A minibinder against a Planctomycetia DUF1963 protein

The target was a DUF1963 domain-containing protein from Planctomycetia, possibly just one domain of it, and the binder was a 94-residue miniprotein.

Target sequence: MDEFPEVKLLPADGREVSGDTKFGGRPQFVQSRNTPECCGRPMALLVQVDGLDFPEAGLPDSALAYLYVCRQCFQVSSDLQCM

Starting binder: SKKELEEALRATIKYVLKEAEDLSPEEKRNLLIGIAIAGIPLLAILAGGKKSVKKSFKDTDGKTFDVSASIEDLDKPEDYKKNPEEFLKFIKIN

Computed backbone of the complex, before any changes:
């Protein structure tokens, strides 16, 4: 199985969040469903960050940001989707 | 730079998954979560955001991942190719 187990990530200060920030699992898209490919396969989601959940990350408020890794060659890729 | 941080993340992820043979599956999972958090500055660069990271996250079990580094500290790919475990020093898991 190529995807990492899904682990939701919360701010350590206990602030309430939407629950869209997570490690692993399948990417949750707000625009096109376009997982990047590497080595002939879809890349694995490493982390997905909701800009509303973590304003300290410096993302636009309506953005989801994605970090991907290839399980074959370990190349890293990033992408941003805005609502 | 963005490419240099991507190369540092690549080397460190490969180390955890392929070279660190003594790690349990849970230890690998926790380190990969920390590495992913350390990669958040890549996402901020796309948005024109901050060049440094100081983030504390917790998972649903209450485990805390403290990451504190500047982009200049994180994007040293030659150092991390030789000693990928050096990247892990920016990550504290409690």
């Amino acid at each position: 199985m190529d995807e990492f187990p899904e682990v939701k990530l919360l701010p350590a200060d206990g602030r309430e969040v939407s629950g869209d920030t997570k490690f692993g699992g399948r990417p949750q898209f707000v625009q096109s469903r376009n997982t990047p490919e590497c080595c002939g396969r879809p890349m694995a989601l490493l982390v997905q960050v909701d800009g509303l959940d973590f304003p300290e990350a410096g993302l636009p408020d309506s953005a989801l940001a994605y970090l991907y890794v290839c399980r074959q060659c370990f190349q890293v890729s990033s992408d941003l989707q805005c609502m | 730079s963005k490419k240099e941080l991507e190369e540092a993340l690549r080397a460190t992820i490969k180390y955890v998954l392929k070279e660190a043979e003594d790690l349990s599956p849970e230890e690998k999972r926790n380190l990969l979560i920390g590495i992913a958090i350390a990669g958040i500055p890549l996402l901020a660069i796309l948005a024109g955001g901050k060049k440094s990271v100081k983030k504390s996250f917790k998972d649903t079990d209450g485990k805390t991942f403290d990451v504190s580094a500047s982009i200049e500290d994180l994007d040293k790919p030659e150092d991390y190719k030789k000693n990928p475990e050096e990247f892990l020093k920016f990550i504290k898991i409690n």

The site was a largely hydrophobic sheet surface with adjoining loops and a short helix. The binder's first helix lay along target Phe74 to Val76, its second crossed target Phe23, Leu46, Val47 and Val49, and its first strand made backbone hydrogen bonds with target Leu10 and Ala12. All structures and binding effects here were model predictions, and experiments might show something different.

Each candidate carried replacements in the binder and was compared with the parent sequence, meaning the best design up to that point.

1. In A36M/I40F/L46T/D59W, binder Ala36 had rested on target Phe23, Leu46 and Val47, and Ile40 on target Val49. Binder Leu46 had no consistent partner, and Asp59 grazed target Val7 and Lys8. With these replacements, predicted binding got far worse, and the parent stayed. No reliable pose emerged. Larger side chains at 36 and 40 may have crowded the interface, though neither was tested alone.

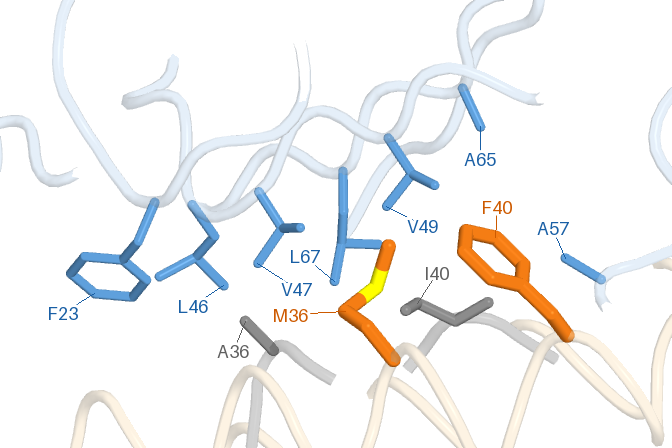
I40F and A36M near target Phe23, Leu46, Val47 and Val49, with old side chains gray, new ones orange and target residues blue. In every panel, a dashed line is a polar contact in that particular model; the text follows the consensus of the predictions, so the two can differ.

2. L32Y replaced a leucine lying against target Phe4 and Phe23. The predicted outcome was a large loss of affinity, and it was dropped. Tyrosine touched the same rings, so the contacts did not explain the loss. Its bulk or its hydroxyl may have suited this nonpolar spot poorly.

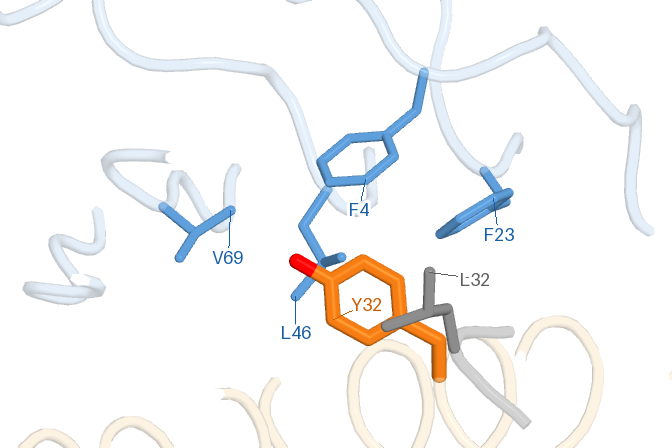
L32Y with target Phe4, Phe23, Leu46 and Val69.

3. K54S shortened a strand lysine with no persistent hold on the target. The computed verdict was essentially unchanged binding, so the parent stood. Serine only brushed target Glu56, suggesting that this side chain contributed little.

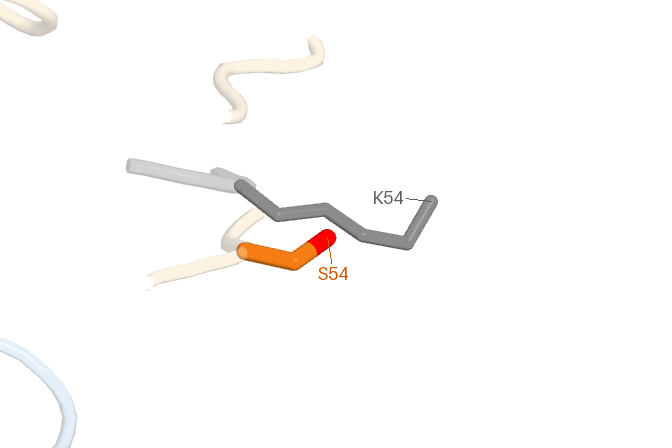
K54S, with no target residue near enough to be drawn.

4. In K14R/K55M/K58R, the old lysines had touched target Phe74, Glu56, and Leu10 and Ala12, respectively, with Lys58 also bonded backbone to backbone with Leu10. The replacements boosted predicted affinity, and this candidate became the parent sequence. Binder Arg14 stayed on target Phe74, Met55 additionally reached target Phe54 and Ala57, and Arg58 added a hydrogen bond to the target Pro11 backbone. Either the extra nonpolar packing or that bond could have helped.

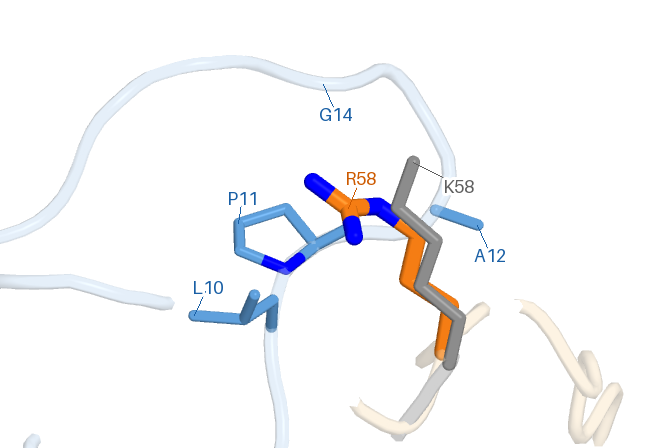
K58R with target Leu10, Pro11 and Ala12.

5. In E6Q/I33N/A47E/M55F, binder Glu6 had lain along target Val76 and Ser77 and hydrogen-bonded to Ser78. Binder Ile33 had touched target Val7 and Phe23, Ala47 target Pro60, and Met55 target Phe54, Glu56 and Ala57. Against the parent, modelled binding was far weaker, and the set was discarded. The pose shifted: binder Gln6 lost the hydrogen bonds, Asn33 disengaged, and Glu47 bonded to target Ser78, while Phe55 kept its partners. Making the hydrophobic position 33 polar was one plausible cause.

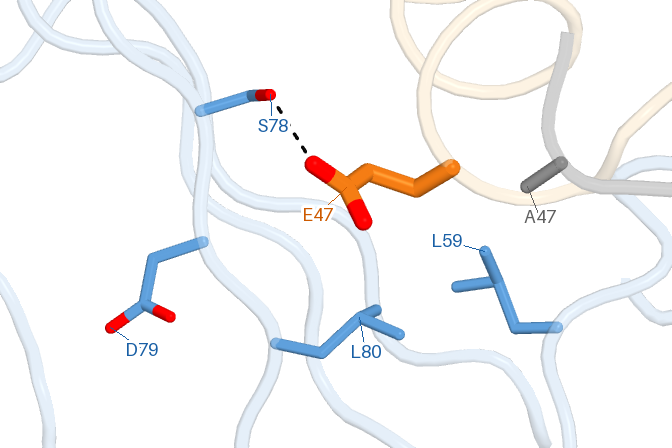
A47E with target Ser78, Asp79 and Leu80, the old binder laid onto the new pose.

6. K54S came up again, with the lysine now skimming target Glu56. Here predicted binding stayed about where it was, and so did the parent. Serine skimmed the same residue, and binder Met55 lost its Glu56 contact at no apparent cost.

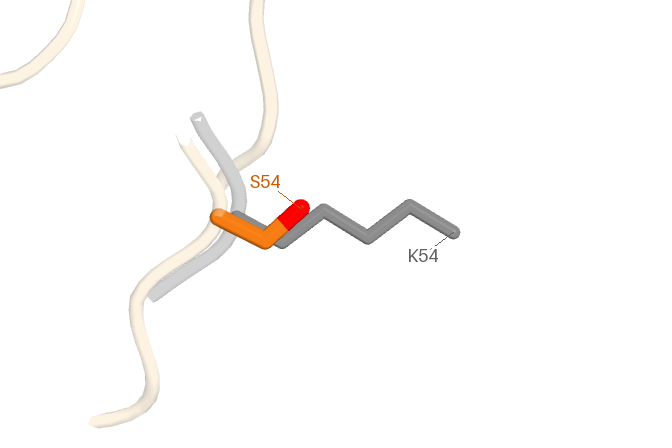
K54S, with no target residue within drawing range.

7. E6D/K18Y/R58H altered the glutamate bonded to target Ser78, a lysine on target Phe74, and the arginine running along target Leu10 to Ala12. The predicted result was a loss of affinity, and the parent was kept. Binder Tyr18 still met target Phe74, but Asp6 lost target Ser77 and the bond to the Ser78 backbone, and His58 lost the bond to target Pro11. Shorter reach at 6 or 58 may have been responsible.

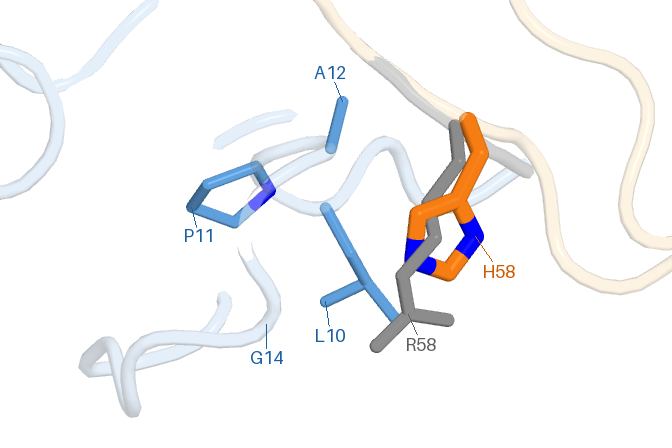
R58H with target Leu10, Pro11 and Ala12.

8. In I13M/R14N/L43I/F57L, binder Ile13 had touched target Val69, Arg14 target Phe74, Leu43 target Ser78 and Leu80, and Phe57 target Thr21 and Phe54. The modelled verdict was little change in binding, and the candidate was not adopted. Binder Met13 added target Leu46, Ile43 added target Leu67, Asn14 stayed on target Phe74, and Leu57 lay against target Leu9 and Phe54. The hydrophobic positions apparently accepted other hydrophobic shapes.

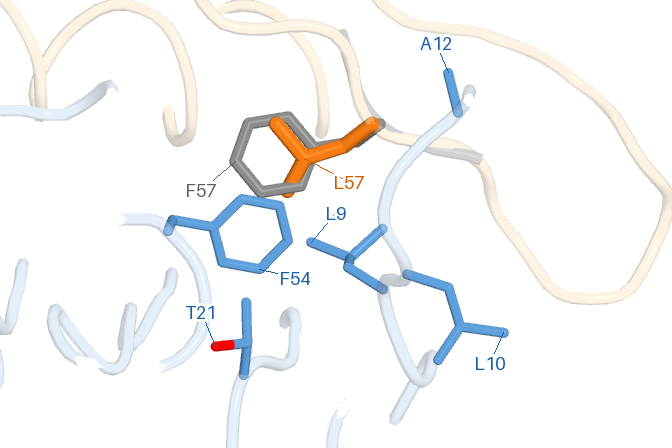
F57L with target Leu9, Thr21 and Phe54.

9. P41L replaced a second-helix proline that had no regular contact with the target. The replacement raised predicted affinity and was carried forward. Binder Leu41 reached target Ala57, and nearby contacts rearranged, with binder Ile33 trading target Val7 for Leu9 and Ile37 gaining target Val47. Proline lacks the amide hydrogen used in helical bonding, so leucine may have steadied the helix as well as adding nonpolar surface.

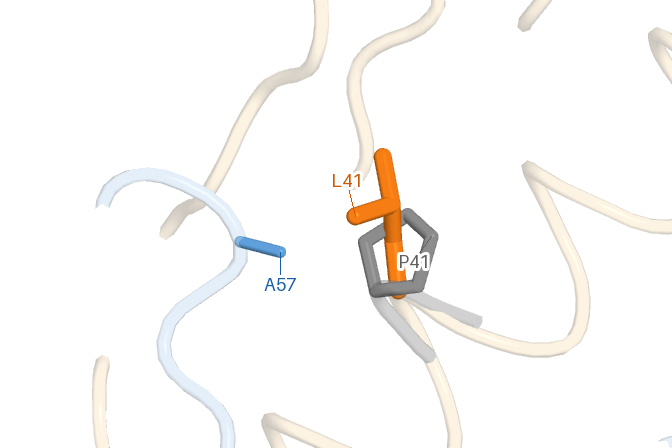
P41L with target Ala57.

10. E6D/R14K/L32M/F57Y changed the binder residues facing, in order, target Val76 to Ser78, Phe74, Phe23, and Leu9 and Phe54. Compared with the parent, computed binding was weaker, and none was kept. Binder Lys14 and Tyr57 retained their partners and Met32 added target Phe4, but Asp6 no longer bonded to target Ser78. Both candidates with Asp6 had now fallen back, which cast suspicion on it without isolating it.

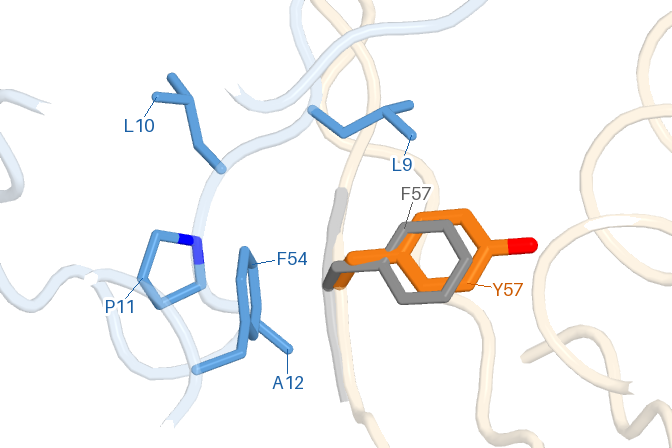
F57Y with target Leu9 and Phe54.

11. In L17I/K50L/T60Q, binder Leu17 had sat on target Phe74, while Lys50 just reached target Gly58, and Thr60 target Val7 and Lys8. This time predicted binding remained about level, leaving the parent in place. Binder Ile17 added target Phe4, Leu50 settled against target Gly58, and Gln60 grazed target Lys8. These contacts were perhaps too peripheral to matter.

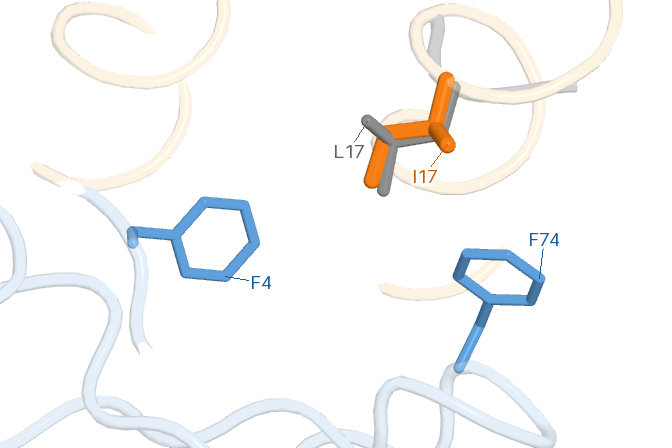
L17I with target Phe4 and Phe74.

12. A36E replaced the alanine facing target Leu46 and Val47. The prediction was a loss of affinity, and it was set aside. Glutamate kept those neighbors and reached target Phe23, while binder Ile13 and Ile37 lost target Leu46 and Val47, respectively. A larger, charged side chain probably disturbed the packing and was costly to bury among nonpolar groups.

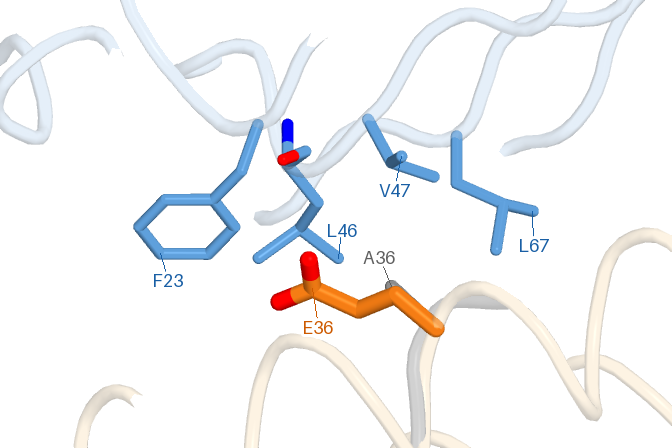
A36E with target Phe23, Leu46, Val47 and Leu67.

13. In E6K/L17R/I33L/K54R, binder Glu6 had engaged target Val76 to Ser78, Leu17 target Phe74, and Ile33 target Leu9 and Phe23, with Lys54 brushing target Glu56 and Ala57. The computed verdict was reduced binding, so the parent remained. Binder Leu33 and Arg54 kept their neighbors, and Arg17 added target Phe4. Binder Lys6 still bonded to target Ser78, but both it and Lys2 lost bonds to that residue's backbone. This loosening, or a charge between aromatic rings at 17, may have hurt.

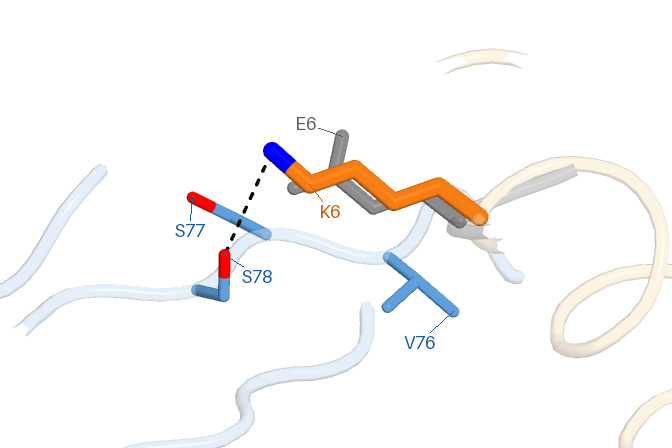
E6K with target Val76, Ser77 and Ser78.

14. In K2Q/K18R/F57D, binder Lys2 had bonded to the target Ser78 backbone, Lys18 had touched target Phe74, and Phe57 target Leu9 and Phe54. The replacements compromised predicted affinity and went no further. Binder Gln2 and Arg18 kept their partners, but Asp57 came away, and binder Ser56 lost its backbone bond to target Ala12. The strand probably needed a hydrophobic anchor at 57.

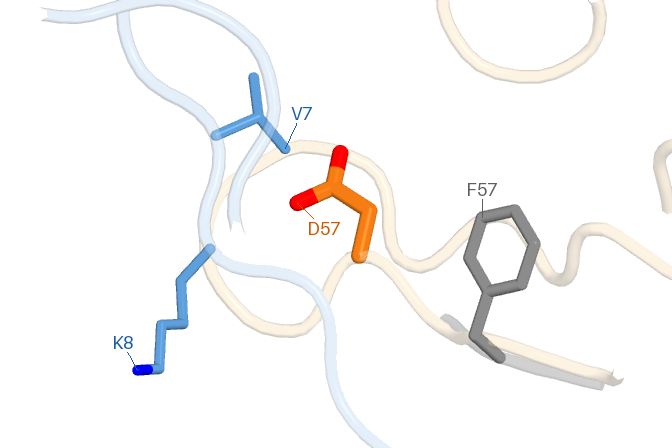
F57D with target Val7 and Lys8, the old binder laid onto the new pose.

15. In R14K/G48S/K54F/R58Q, binder Arg14 had touched target Phe74, Gly48 and Lys54 had skimmed target Pro60 and Glu56, respectively, and Arg58 had paired with target Leu10. Against the parent, modelled binding was roughly equivalent, and nothing was adopted. Binder Lys14 held target Phe74, Ser48 grazed target Gly58, and Phe54 made a backbone bond with target Glu56. Binder Gln58 kept its pairing and bonded to target Pro11, so neither arginine seemed essential.

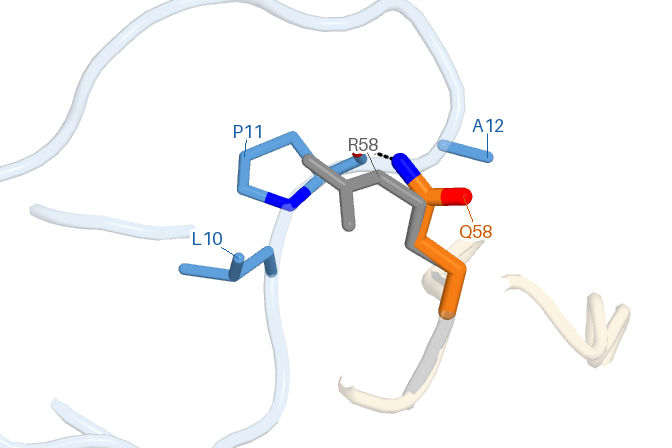
R58Q with target Leu10, Pro11 and Ala12.

16. In G48T/K54S/D73M/K76N, binder Gly48 had only brushed target Pro60, and Lys54 target Glu56 and Ala57, while Asp73 and Lys76 had no lasting partners. With this set, predicted binding got better, and it became the parent sequence. Binder Thr48 now rested on target Pro60 and Ile40 gained target Tyr66, whereas Ser54 remained marginal and Met73 and Asn76 stayed unengaged. Threonine filling space beside the proline was the most direct explanation, although indirect effects of the others remained possible.

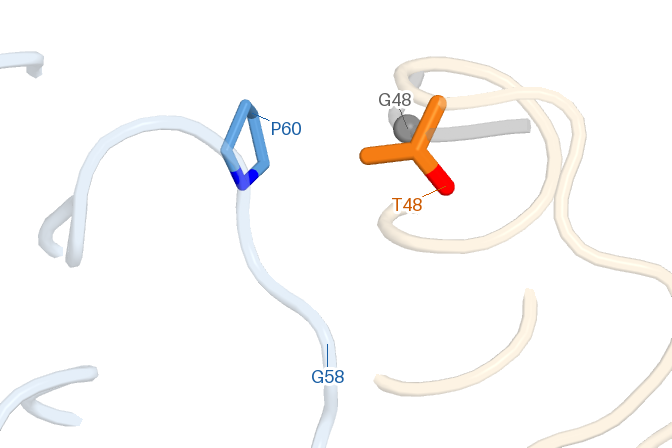
G48T with target Gly58 and Pro60.

17. In E7M/L41F/L43M, binder Glu7 had no settled partner, Leu41 had touched target Ala57, and Leu43 target Ser78 and Leu80. The predicted outcome was no real change in affinity, and the parent held. Binder Met7 stayed free, Phe41 kept target Ala57, and Met43 added target Ala65, Leu67 and Asp79. Losing the backbone bond between binder Ser56 and target Ala12 may have offset the broader packing.

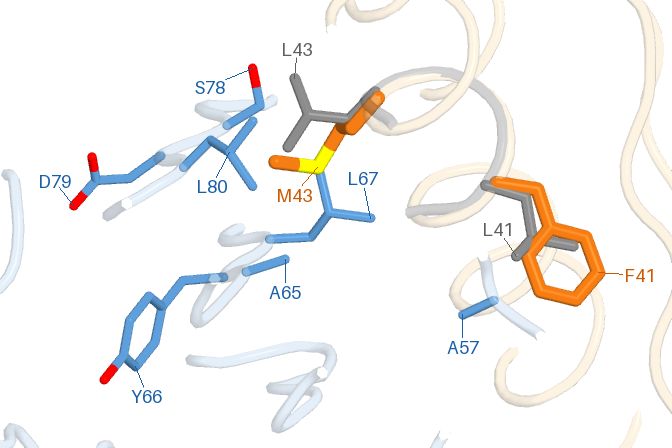
L43M and L41F with target Ala57, Ala65, Leu67, Ser78, Asp79 and Leu80.

18. In E6Q/I33F/A36G/K50L, binder Glu6 had engaged target Val76 to Ser78, Ile33 target Leu9 and Phe23, Ala36 target Leu46 and Val47, and Lys50 target Gly58. The modelled verdict was much the same binding, and the parent was retained. Binder Gln6 preserved the bonds to target Ser78 and added one to the Val76 backbone, suggesting that length mattered more than charge. Binder Phe33 added target Val7, perhaps compensating for looser contact at Gly36, and Leu50 stayed on target Gly58.

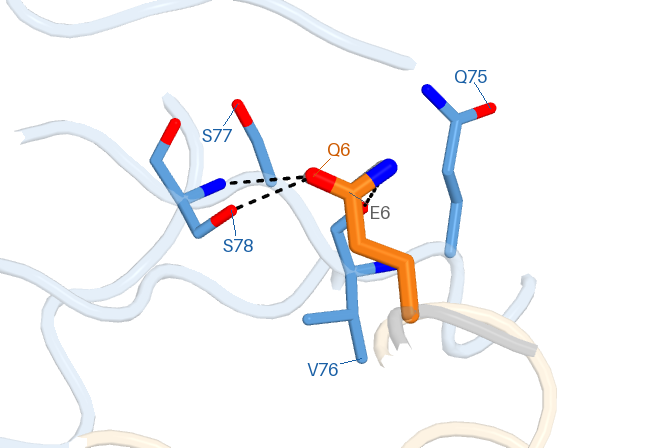
E6Q with target Val76, Ser77 and Ser78.

The best design was candidate 16, carrying K14R/P41L/G48T/K54S/K55M/K58R/D73M/K76N. Its predicted binding was far better than that of the start, with a confidently modelled interface.

Final binder: SKKELEEALRATIRYVLKEAEDLSPEEKRNLLIGIAIAGILLLAILATGKKSVSMSFRDTDGKTFDVSASIEMLDNPEDYKKNPEEFLKFIKIN

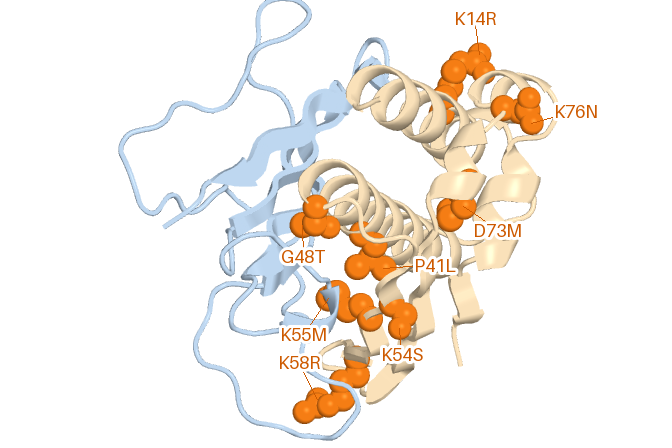
The final complex, with the target pale blue, the binder pale orange, and side chains that differ from the start as orange spheres.

The predictions favored a hydrophobic second helix, with binder Leu32, Ile33, Ile37 and Ile40 covering the patch around target Leu9, Phe23, Val47 and Val49, and a small residue at 36. They preferred leucine to proline at 41, facing target Ala57, and tolerated phenylalanine there in one combination. Threonine at 48 against target Pro60 and methionine at 55 against target Phe54 each belonged to an improved candidate, but were never isolated.

At the edges, the models favored glutamate at binder position 6, or possibly glutamine, to hydrogen-bond with target Ser78, and phenylalanine or leucine at 57 to anchor the strand paired with target Leu10 and Ala12. Binder positions 14 and 54 appeared permissive. The clearest things to avoid were tyrosine at 32 and glutamate at 36, each predicted to weaken binding on its own. Asparagine at 33, aspartate at 57, and aspartate or lysine at 6 were also disfavored, though only in combinations.